The target was a VOC family protein from Actinomycetota.

Target sequence: MTQTATPNPVTWFEIHSADPDRTKAFYGSVFGWTFDDSMPGYSMIDLGDGAPIGGGIAHNDNQYPNDAVFLVQVPDVAAALAAVTEHGGSVVAEQQQTPIGLTFGYAANPDGSVFGVWCPPAE

Starting nanobody, numbered sequentially along the chain: QVQLVETGGGLVQAGGSLRLSCAASGNISSFLNMGWYRQAPGKQRELVAAILLQRTLYYADSVQGRFTISRDNAKNAVYLQMNSLTPEDTAVYFCNAEGEAEPGSGEFYDYWGQGTQVTVSS

Predicted complex (target, then binder):
Amino acid sequence: MTQTATPNPVTWFEIHSADPDRTKAFYGSVFGWTFDDSMPGYSMIDLGDGAPIGGGIAHNDNQYPNDAVFLVQVPDVAAALAAVTEHGGSVVAEQQQTPIGLTFGYAANPDGSVFGVWCPPAE
Amino acid sequence: QVQLVETGGGLVQAGGSLRLSCAASGNISSFLNMGWYRQAPGKQRELVAAILLQRTLYYADSVQGRFTISRDNAKNAVYLQMNSLTPEDTAVYFCNAEGEAEPGSGEFYDYWGQGTQVTVSS
């Protein structure tokens, strides 16, 4: 068994909402966040270049709860989802891929808390 | 509708450098991923460099250590600094921006520039 040298980092967060406009108004009022809505169904949060991670607000399409989740960067999404299941969690959404080749998926820990995983494109 | 316009291409001798710029008509902070592709004659378009999830830098093995991708939100632009160029880098370079319409949906929107020619002579 080989030890990994570095823990897999959290590099993104997402807020899933049945009412994204209301959610944006709330976070804008409380924390001064601003949003770029140039993409349907997903609002990027402008936290400035100095923020350690970025995030977005997405319509949950009645398929996911209203929640806020982190996404962990992993070397292999399918392997990470399998490891989640092996350790008592569950898969919420199997691996999917964007046109650039980024892969991602969503899982829940044994208590049911949802999080995501993602991986950069393979060579 | 977002438009992406690449500039900075041209003819350069091997070992030289070029800096490509991609100016966007829309706000680049709204895109999940932005990148540079290239296409040499007779070859498929390939991803060269990207800024993934607005912060994580990706480079193809063939350009690692020689190319640097960056962005400037104030100027609404993405750059590709290309150093130590070789004739194998000759291609049309395209800027690309993409984002996710809904989480888990698999539906993404992307935009492409028209491309800028880079020619590296021996």
């Amino acid at each position: 068994m080989t030890q990994t040298a570095t823990p897999n980092p959290v590099t993104w967060f997402e807020i899933h909402s049945a009412d994204p406009d209301r959610t944006k108004a709330f976070y804008g009022s409380v924390f001064g966040w601003t949003f770029d809505d140039s993409m349907p169904g997903y609002s990027m949060i402008d936290l400035g270049d100095g923020a350690p991670i970025g995030g977005g607000i997405a319509h949950n399409d009645n398929q996911y709860p209203n929640d806020a989740v982190f996404l962990v960067q992993v070397p292999d999404v399918a392997a990470a989802l399998a490891a989640v299941t092996e350790h008592g969690g569950s898969v919420v959404a199997e691996q999917q891929q964007t046109p650039i080749g980024l892969t991602f998926g969503y899982a829940a820990n044994p208590d049911g808390s949802v999080f995501g995983v993602w991986c950069p494109p393979a060579e | 509708q977002v438009q992406l316009v690449e500039t900075g291409g041209g003819l350069v001798q091997a070992g030289g450098s070029l800096r490509l710029s991609c100016a966007a008509s829309g706000n680049i902070s709204s895109f999940l991923n932005m990148g540079w592709y290239r296409q040499a004659p007779g070859k498929q378009r390939e991803l060269v460099a990207a800024i993934l999830l607005q912060r994580t830098l990706y480079y193809a093995d063939s350009v690692q250590g020689r190319f640097t991708i960056s962005r400037d939100n104030a100027k609404n632009a993405v750059y590709l600094q290309m150093n130590s160029l070789t004739p194998e880098d000759t291609a049309v370079y395209f800027c690309n921006a993409e984002g996710e319409a809904e989480p888990g949906s698999g539906e993404f929107y992307d935009y492409w520039g028209q491309g800028t020619q880079v020619t590296v002579s021996s």

All structures and binding outcomes described here were predicted by computation; none was measured.

The first variant changed the binder's Leu32 to Asn in CDR1, and Glu100 to Ala and Glu102 to Arg in CDR3. Leu32 had packed against target Met44, Glu100 had lain near the like-charged target Glu14, and Glu102 had made no steady contact. Predicted affinity was far higher, and the variant became the incumbent, the best design so far. Asn32 still met Met44, Ala100 packed against target Tyr42, and Arg102 reached target Gly41 and His59 and formed a salt bridge with target Asp61. Relieving a repulsion and adding a charge pair probably helped, although no mutation was tested alone.

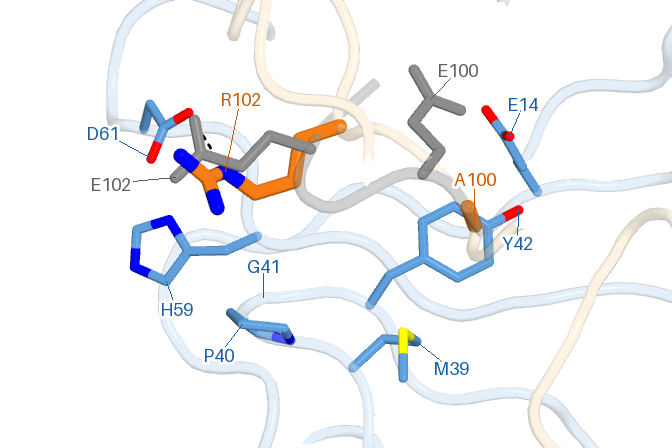
Glu102 to Arg and Glu100 to Ala near target Glu14, Tyr42, His59 and Asp61, with old side chains gray, new ones orange and target residues blue. Throughout, dashed lines are the polar contacts of just the one model drawn; the text goes by what most predictions agree on, which may be fewer bonds.

The second variant carried Leu52 to Asp and Tyr58 to Asp in CDR2, with Pro103 to Asn in CDR3. Leu52 had rested on target Ile100, Trp118, Pro120 and Pro121, Tyr58 on Pro121, and Pro103 on His16, Tyr64 and Tyr106. It ranked far worse and could not be placed reliably on the target. Carboxylates were probably a poor match for the nonpolar patch under CDR2.

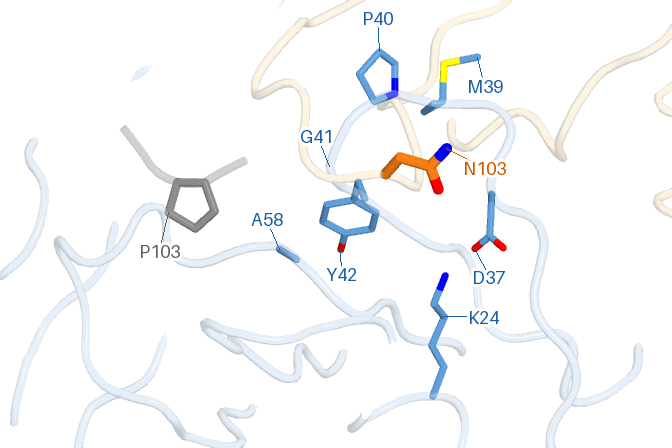
Pro103 to Asn, overlaid on the incumbent's pose, with target Pro40, Tyr42 and Ala58.

Next came Ser29 to Ala in CDR1, Thr56 to Met in CDR2 and Gly99 to Phe in CDR3. Thr56 had packed against target Trp118, while Ser29 had only grazed Asp36 and Met44, and Gly99 Met39. The variant was predicted to bind much worse, with no dependable binding mode. The larger side chains may have crowded the interface or reshaped the loops.

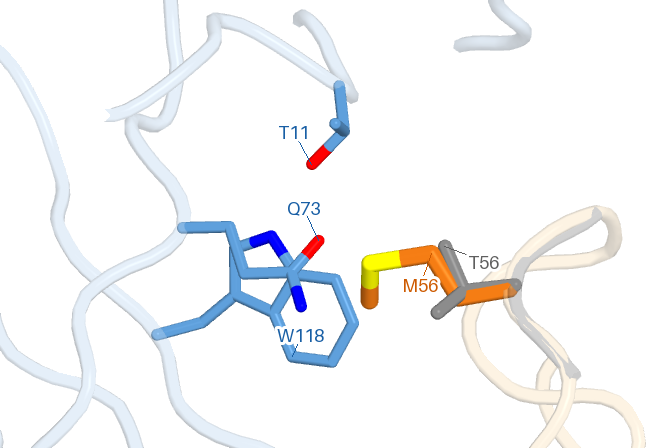
Thr56 to Met, overlaid on the incumbent's pose, with target Thr11, Gln73 and Trp118.

The fourth variant changed only Pro103 to Arg, at the CDR3 position lying against target His16, Tyr64 and Tyr106. It ranked better and became the incumbent. Arg103 kept those contacts and added a backbone-to-backbone hydrogen bond with target His59. Elsewhere, binder Tyr109 gained contact with target Met39, and binder Ser30 lost its hydrogen bond to target Ser38. Proline has no amide hydrogen and restricts the main chain, so its replacement may have allowed the new backbone bond.

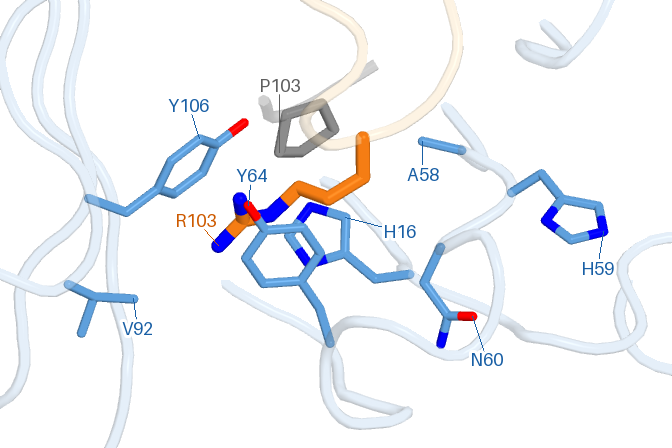
Pro103 to Arg with target His16, His59, Tyr64 and Tyr106.

The fifth combined Gln54 to Asn in CDR2 with Ala101 to Thr and Asp110 to Gly in CDR3. Gln54 had contacted target Trp12 and Met44, Asp110 had met Pro99, and Ala101 had brushed Pro40, Gly41, Tyr42 and Ala58. Predicted affinity was far lower, and the pose was uncertain. Shorter side chains at 54 and 110 may have forfeited packing, or the branched threonine may have lacked room.

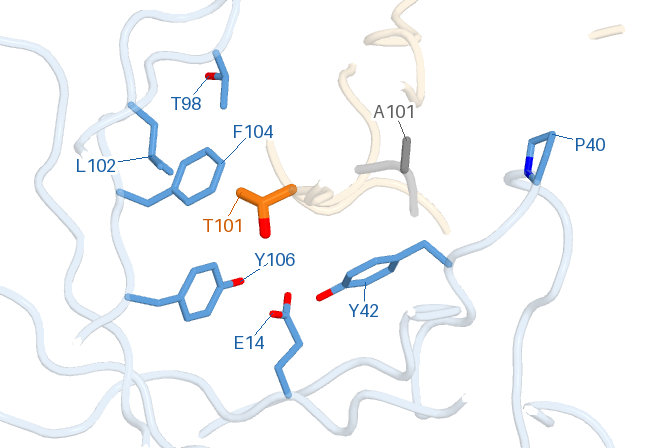
Ala101 to Thr, overlaid on the incumbent's pose, with target Glu14, Pro40, Tyr42 and Tyr106.

Asn33 to Tyr was then tested alone, at a CDR1 position that had packed against target Ile100. The variant ranked far worse and yielded no trustworthy pose. The aromatic ring may have been too large for the space beside Ile100.

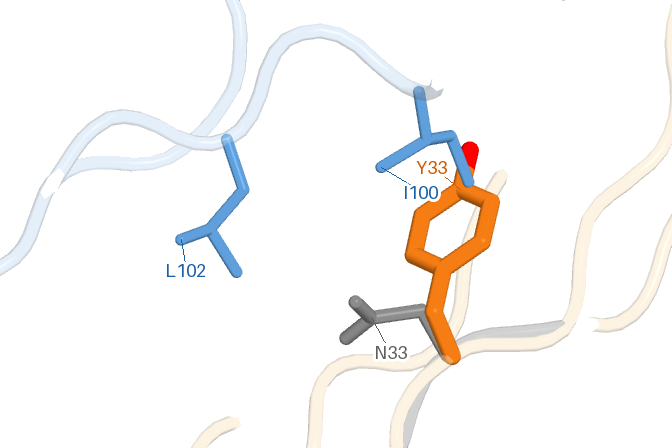
Asn33 to Tyr, overlaid on the incumbent's pose, with target Ile100 and Leu102.

Another single mutation, Asn33 to Val, addressed the same contact with target Ile100. This variant was predicted to bind far worse. Val33 still touched Ile100, but binder Leu52 lost that residue, Leu53 lost target Leu102, and Tyr109 lost target Met39. Since valine is small, bulk alone could not explain the sensitivity here; asparagine's shape or polar amide may have helped position the neighboring loops.

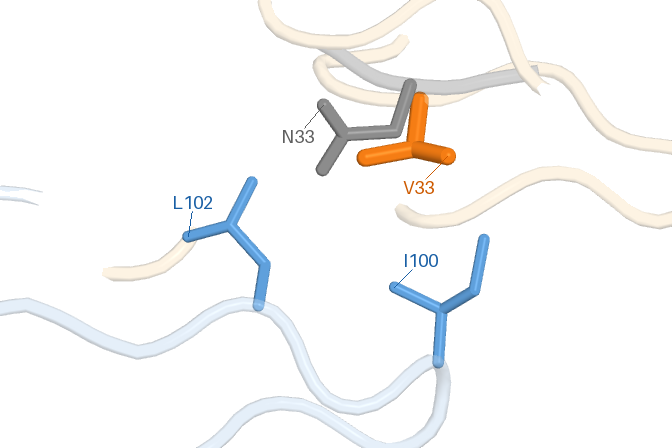
Asn33 to Val with target Ile100 and Leu102.

The eighth variant introduced Tyr58 to Leu in CDR2, with Glu98 to Trp and Ala101 to Gln in CDR3. Tyr58 had lain on target Pro121, and Ala101 had lightly touched the region around Tyr42. Glu98 had packed against target Thr98 and Ile100, hydrogen bonding to the former and to the backbone of the latter. Predicted affinity fell sharply, and no pose could be assigned with confidence. Tryptophan cannot accept hydrogen bonds as a carboxylate does, which was one plausible cause.

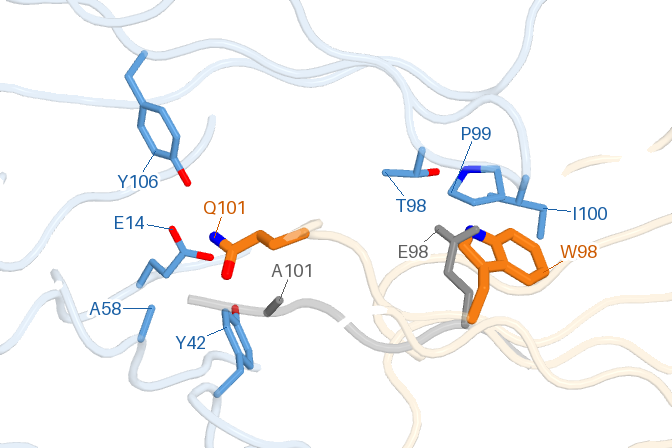
Glu98 to Trp and Ala101 to Gln, overlaid on the incumbent's pose, with target Tyr42, Thr98, Pro99 and Ile100.

The ninth paired Leu53 to Ile and Gln54 to Pro in CDR2 with Gly99 to Leu in CDR3. Leu53 had packed against target Trp12, Leu102 and Trp118, Gln54 against Trp12 and Met44, and Gly99 had skimmed Met39. It ranked far worse, with its placement unresolved. Branching near the backbone and a rigid proline may have distorted CDR2, though Gly99 had again been replaced by a bulky residue.

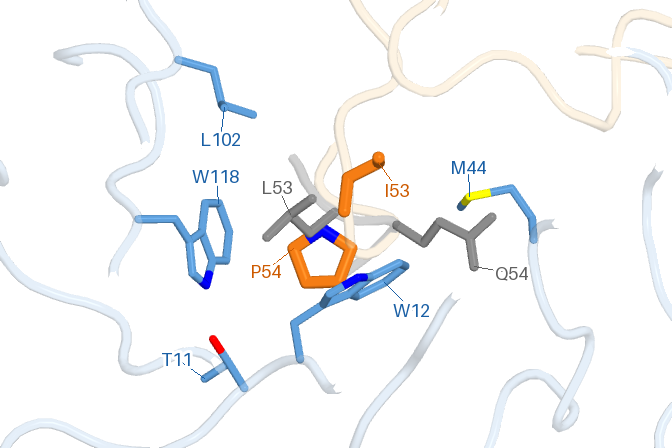
Leu53 to Ile and Gln54 to Pro with target Trp12, Met44, Leu102 and Trp118.

Leu52 to Lys in CDR2 was next combined with Ala100 to Lys and Gly104 to Leu in CDR3. Leu52 had occupied the target patch around Ile100 and Trp118, Ala100 had met Tyr42, and Gly104 had grazed Tyr64. The variant was predicted to bind much worse and had no reliable pose. As with aspartate earlier, a charge at 52 probably suited the hydrophobic surface poorly, although neither substitution was isolated.

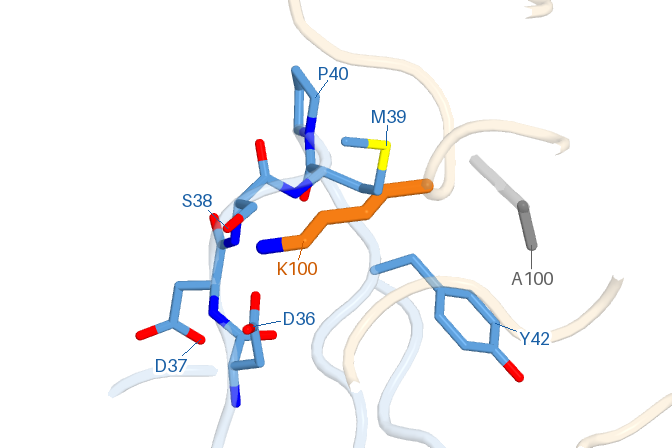
Ala100 to Lys, overlaid on the incumbent's pose, with target Asp36, Asp37, Met39 and Tyr42.

The eleventh variant carried Arg55 to Thr and Tyr58 to Arg in CDR2, and Glu98 to Ile in CDR3. Arg55 had hydrogen bonded to the target backbone at Gly48 and Ala51 and packed against Ile53. Tyr58 had contacted target Pro121, and Glu98 had bonded to Thr98 and Ile100. Predicted affinity was far lower, and the docking was uncertain. Threonine probably lacked arginine's reach, and isoleucine could not reproduce the glutamate's hydrogen bonds.

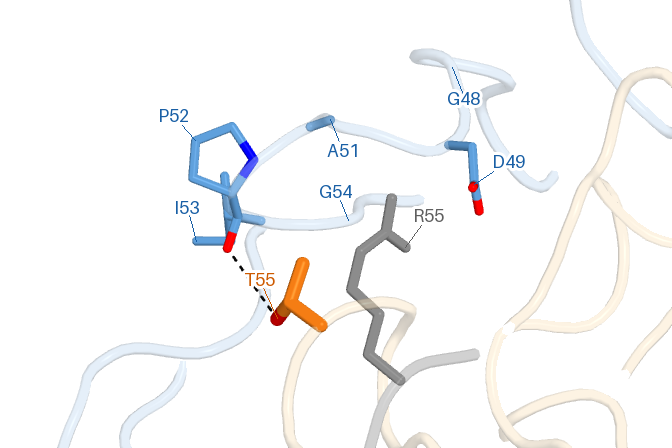
Arg55 to Thr with target Gly48, Asp49, Ala51 and Ile53.

The twelfth changed Ser29 to Gly in CDR1, and Arg102 to Trp and Tyr109 to Leu in CDR3. Ser29 had brushed target Met44, Tyr109 had packed against Met39 and Pro40, and Arg102 had met Gly41 and His59 while pairing with Asp61. It ranked about the same, so the incumbent was retained. Trp102 gave up the salt bridge and lay against target Gly41, Tyr42 and Ala58, while Leu109 kept only Pro40. Binder Ser30 regained its bond to target Ser38, and Arg103 added contacts with target Tyr64 and Val92. These gains and losses may have balanced, suggesting that the salt bridge was replaceable.

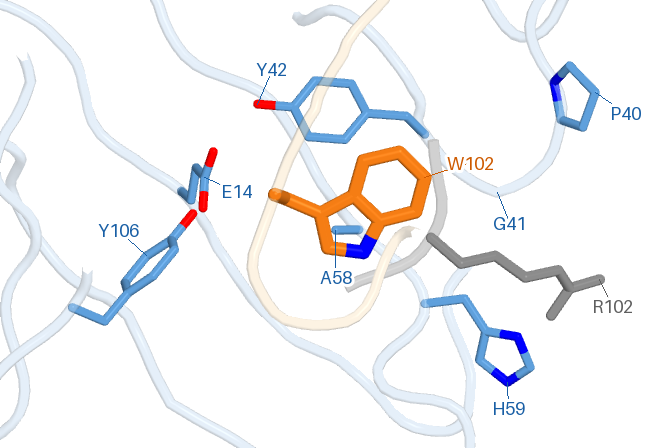
Arg102 to Trp, with the earlier binder overlaid on the new pose, beside target Gly41, Tyr42, Ala58 and His59.

The thirteenth combined Gln54 to Glu in CDR2 with Arg103 to Met and Tyr109 to Pro in CDR3. Gln54 had contacted target Trp12 and Met44, and Tyr109 Met39 and Pro40; Arg103 had packed against His16, Tyr64 and Tyr106 and bonded to the His59 backbone. Predicted affinity was higher, and all three mutations entered the incumbent. Each new residue preserved its predecessor's contacts, and Met103 also reached target Asn60. The backbone of binder Asp61 gained a hydrogen bond to target Glu123, while binder Arg55 lost its bond to Gly48. Methionine may have suited the aromatic surroundings, but these modest contact changes did not clearly explain the gain.

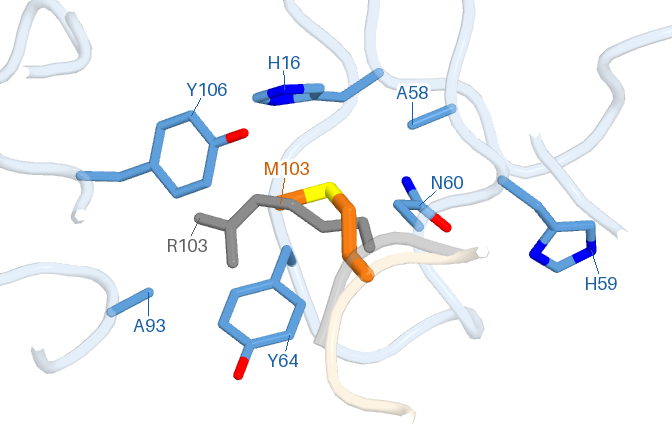
Arg103 to Met with target His16, His59, Asn60, Tyr64 and Tyr106.

The following variant introduced Tyr58 to Met and Tyr59 to Trp in CDR2, with Asp110 to Tyr in CDR3. Tyr58 had packed against target Pro121 and hydrogen bonded to Glu123, Tyr59 had only grazed Glu123, and Asp110 had touched Pro99. It ranked far worse and gave no convincing pose. Methionine offered neither the ring nor the hydroxyl of Tyr58, though the other mutations could also have been responsible.

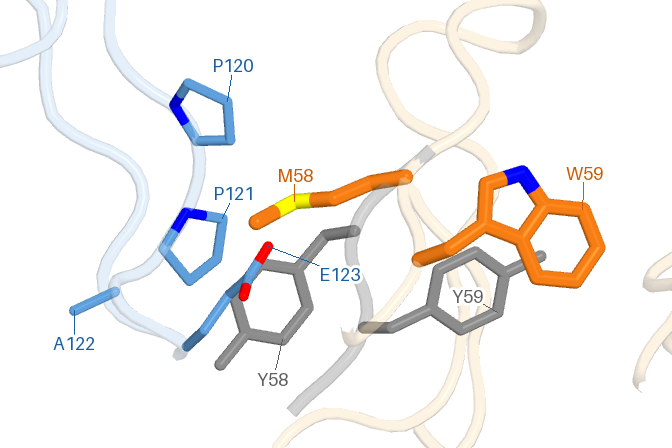
Tyr58 to Met and Tyr59 to Trp with target Pro120, Pro121 and Glu123.

Tyr59 to Asn was then tested alone, at the CDR2 position making marginal contact with target Glu123. The variant was predicted to bind far worse, and its position on the target was uncertain. So slight a contact did not explain the result; the tyrosine may instead have supported the nanobody's own structure.

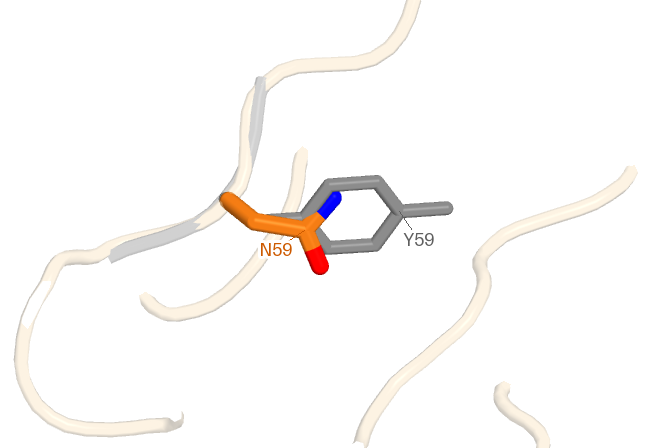
Tyr59 to Asn, overlaid on the incumbent's pose, with no target residue near enough to be drawn.

The sixteenth variant carried Asn33 to Lys in CDR1, Tyr59 to Glu in CDR2 and Gly104 to Asp in CDR3. Asn33 had packed against target Ile100, while Tyr59 had skimmed Glu123, and Gly104 Tyr64 and Gln96. Predicted affinity was much lower, with no dependable pose. Positions 33 and 59 had each been sensitive to single mutations, so either could have accounted for the loss.

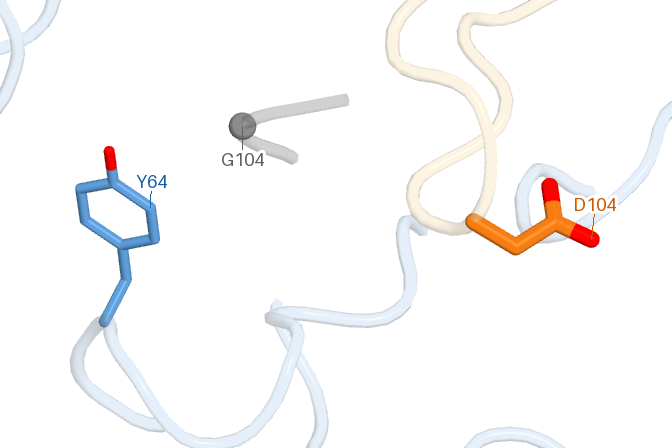
Gly104 to Asp, overlaid on the incumbent's pose, with target Tyr64.

The best design overall was the thirteenth variant, which ranked far better than the start and had a confidently predicted interface. It carried Leu32 to Asn, Gln54 to Glu, Glu100 to Ala, Glu102 to Arg, Pro103 to Met and Tyr109 to Pro.

Final sequence: QVQLVETGGGLVQAGGSLRLSCAASGNISSFNNMGWYRQAPGKQRELVAAILLERTLYYADSVQGRFTISRDNAKNAVYLQMNSLTPEDTAVYFCNAEGAARMGSGEFPDYWGQGTQVTVSS

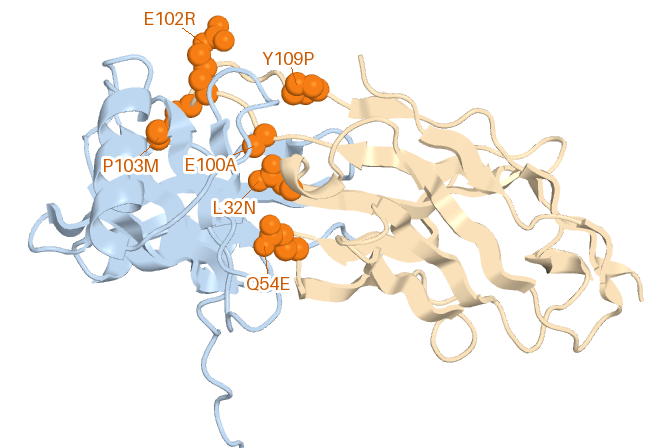
The whole final complex, with the target pale blue, the binder pale orange and side chains differing from the start as orange spheres.

For this target, the predictions favored nonpolar binder residues, Leu47, Leu52 and Leu53, over the surface formed by target Trp12, Ile100, Trp118, Pro120 and Pro121, with binder Tyr58 against Pro121 and Phe108 against Pro99 and Phe104. Polar anchors accompanied this packing: binder Glu98 bonded to target Thr98 and Ile100, Arg55 to the Ala51 backbone, and Asn27 to Asp36. In CDR3, they favored a small neutral residue at 100 near target Glu14 and Tyr42, arginine or possibly tryptophan at 102, and a long, flexible residue at 103 that could lie against His16, Tyr64 and Tyr106 while its backbone bonded to His59. Glutamine or glutamate suited position 54.

The clearest changes to avoid were replacements of binder Asn33 and Tyr59, which ranked far worse even alone. The predictions also disfavored a charge at 52, loss of Tyr58 or Glu98, and larger residues at Gly99, Ala101 or Gly104, although that evidence came only from combined mutations.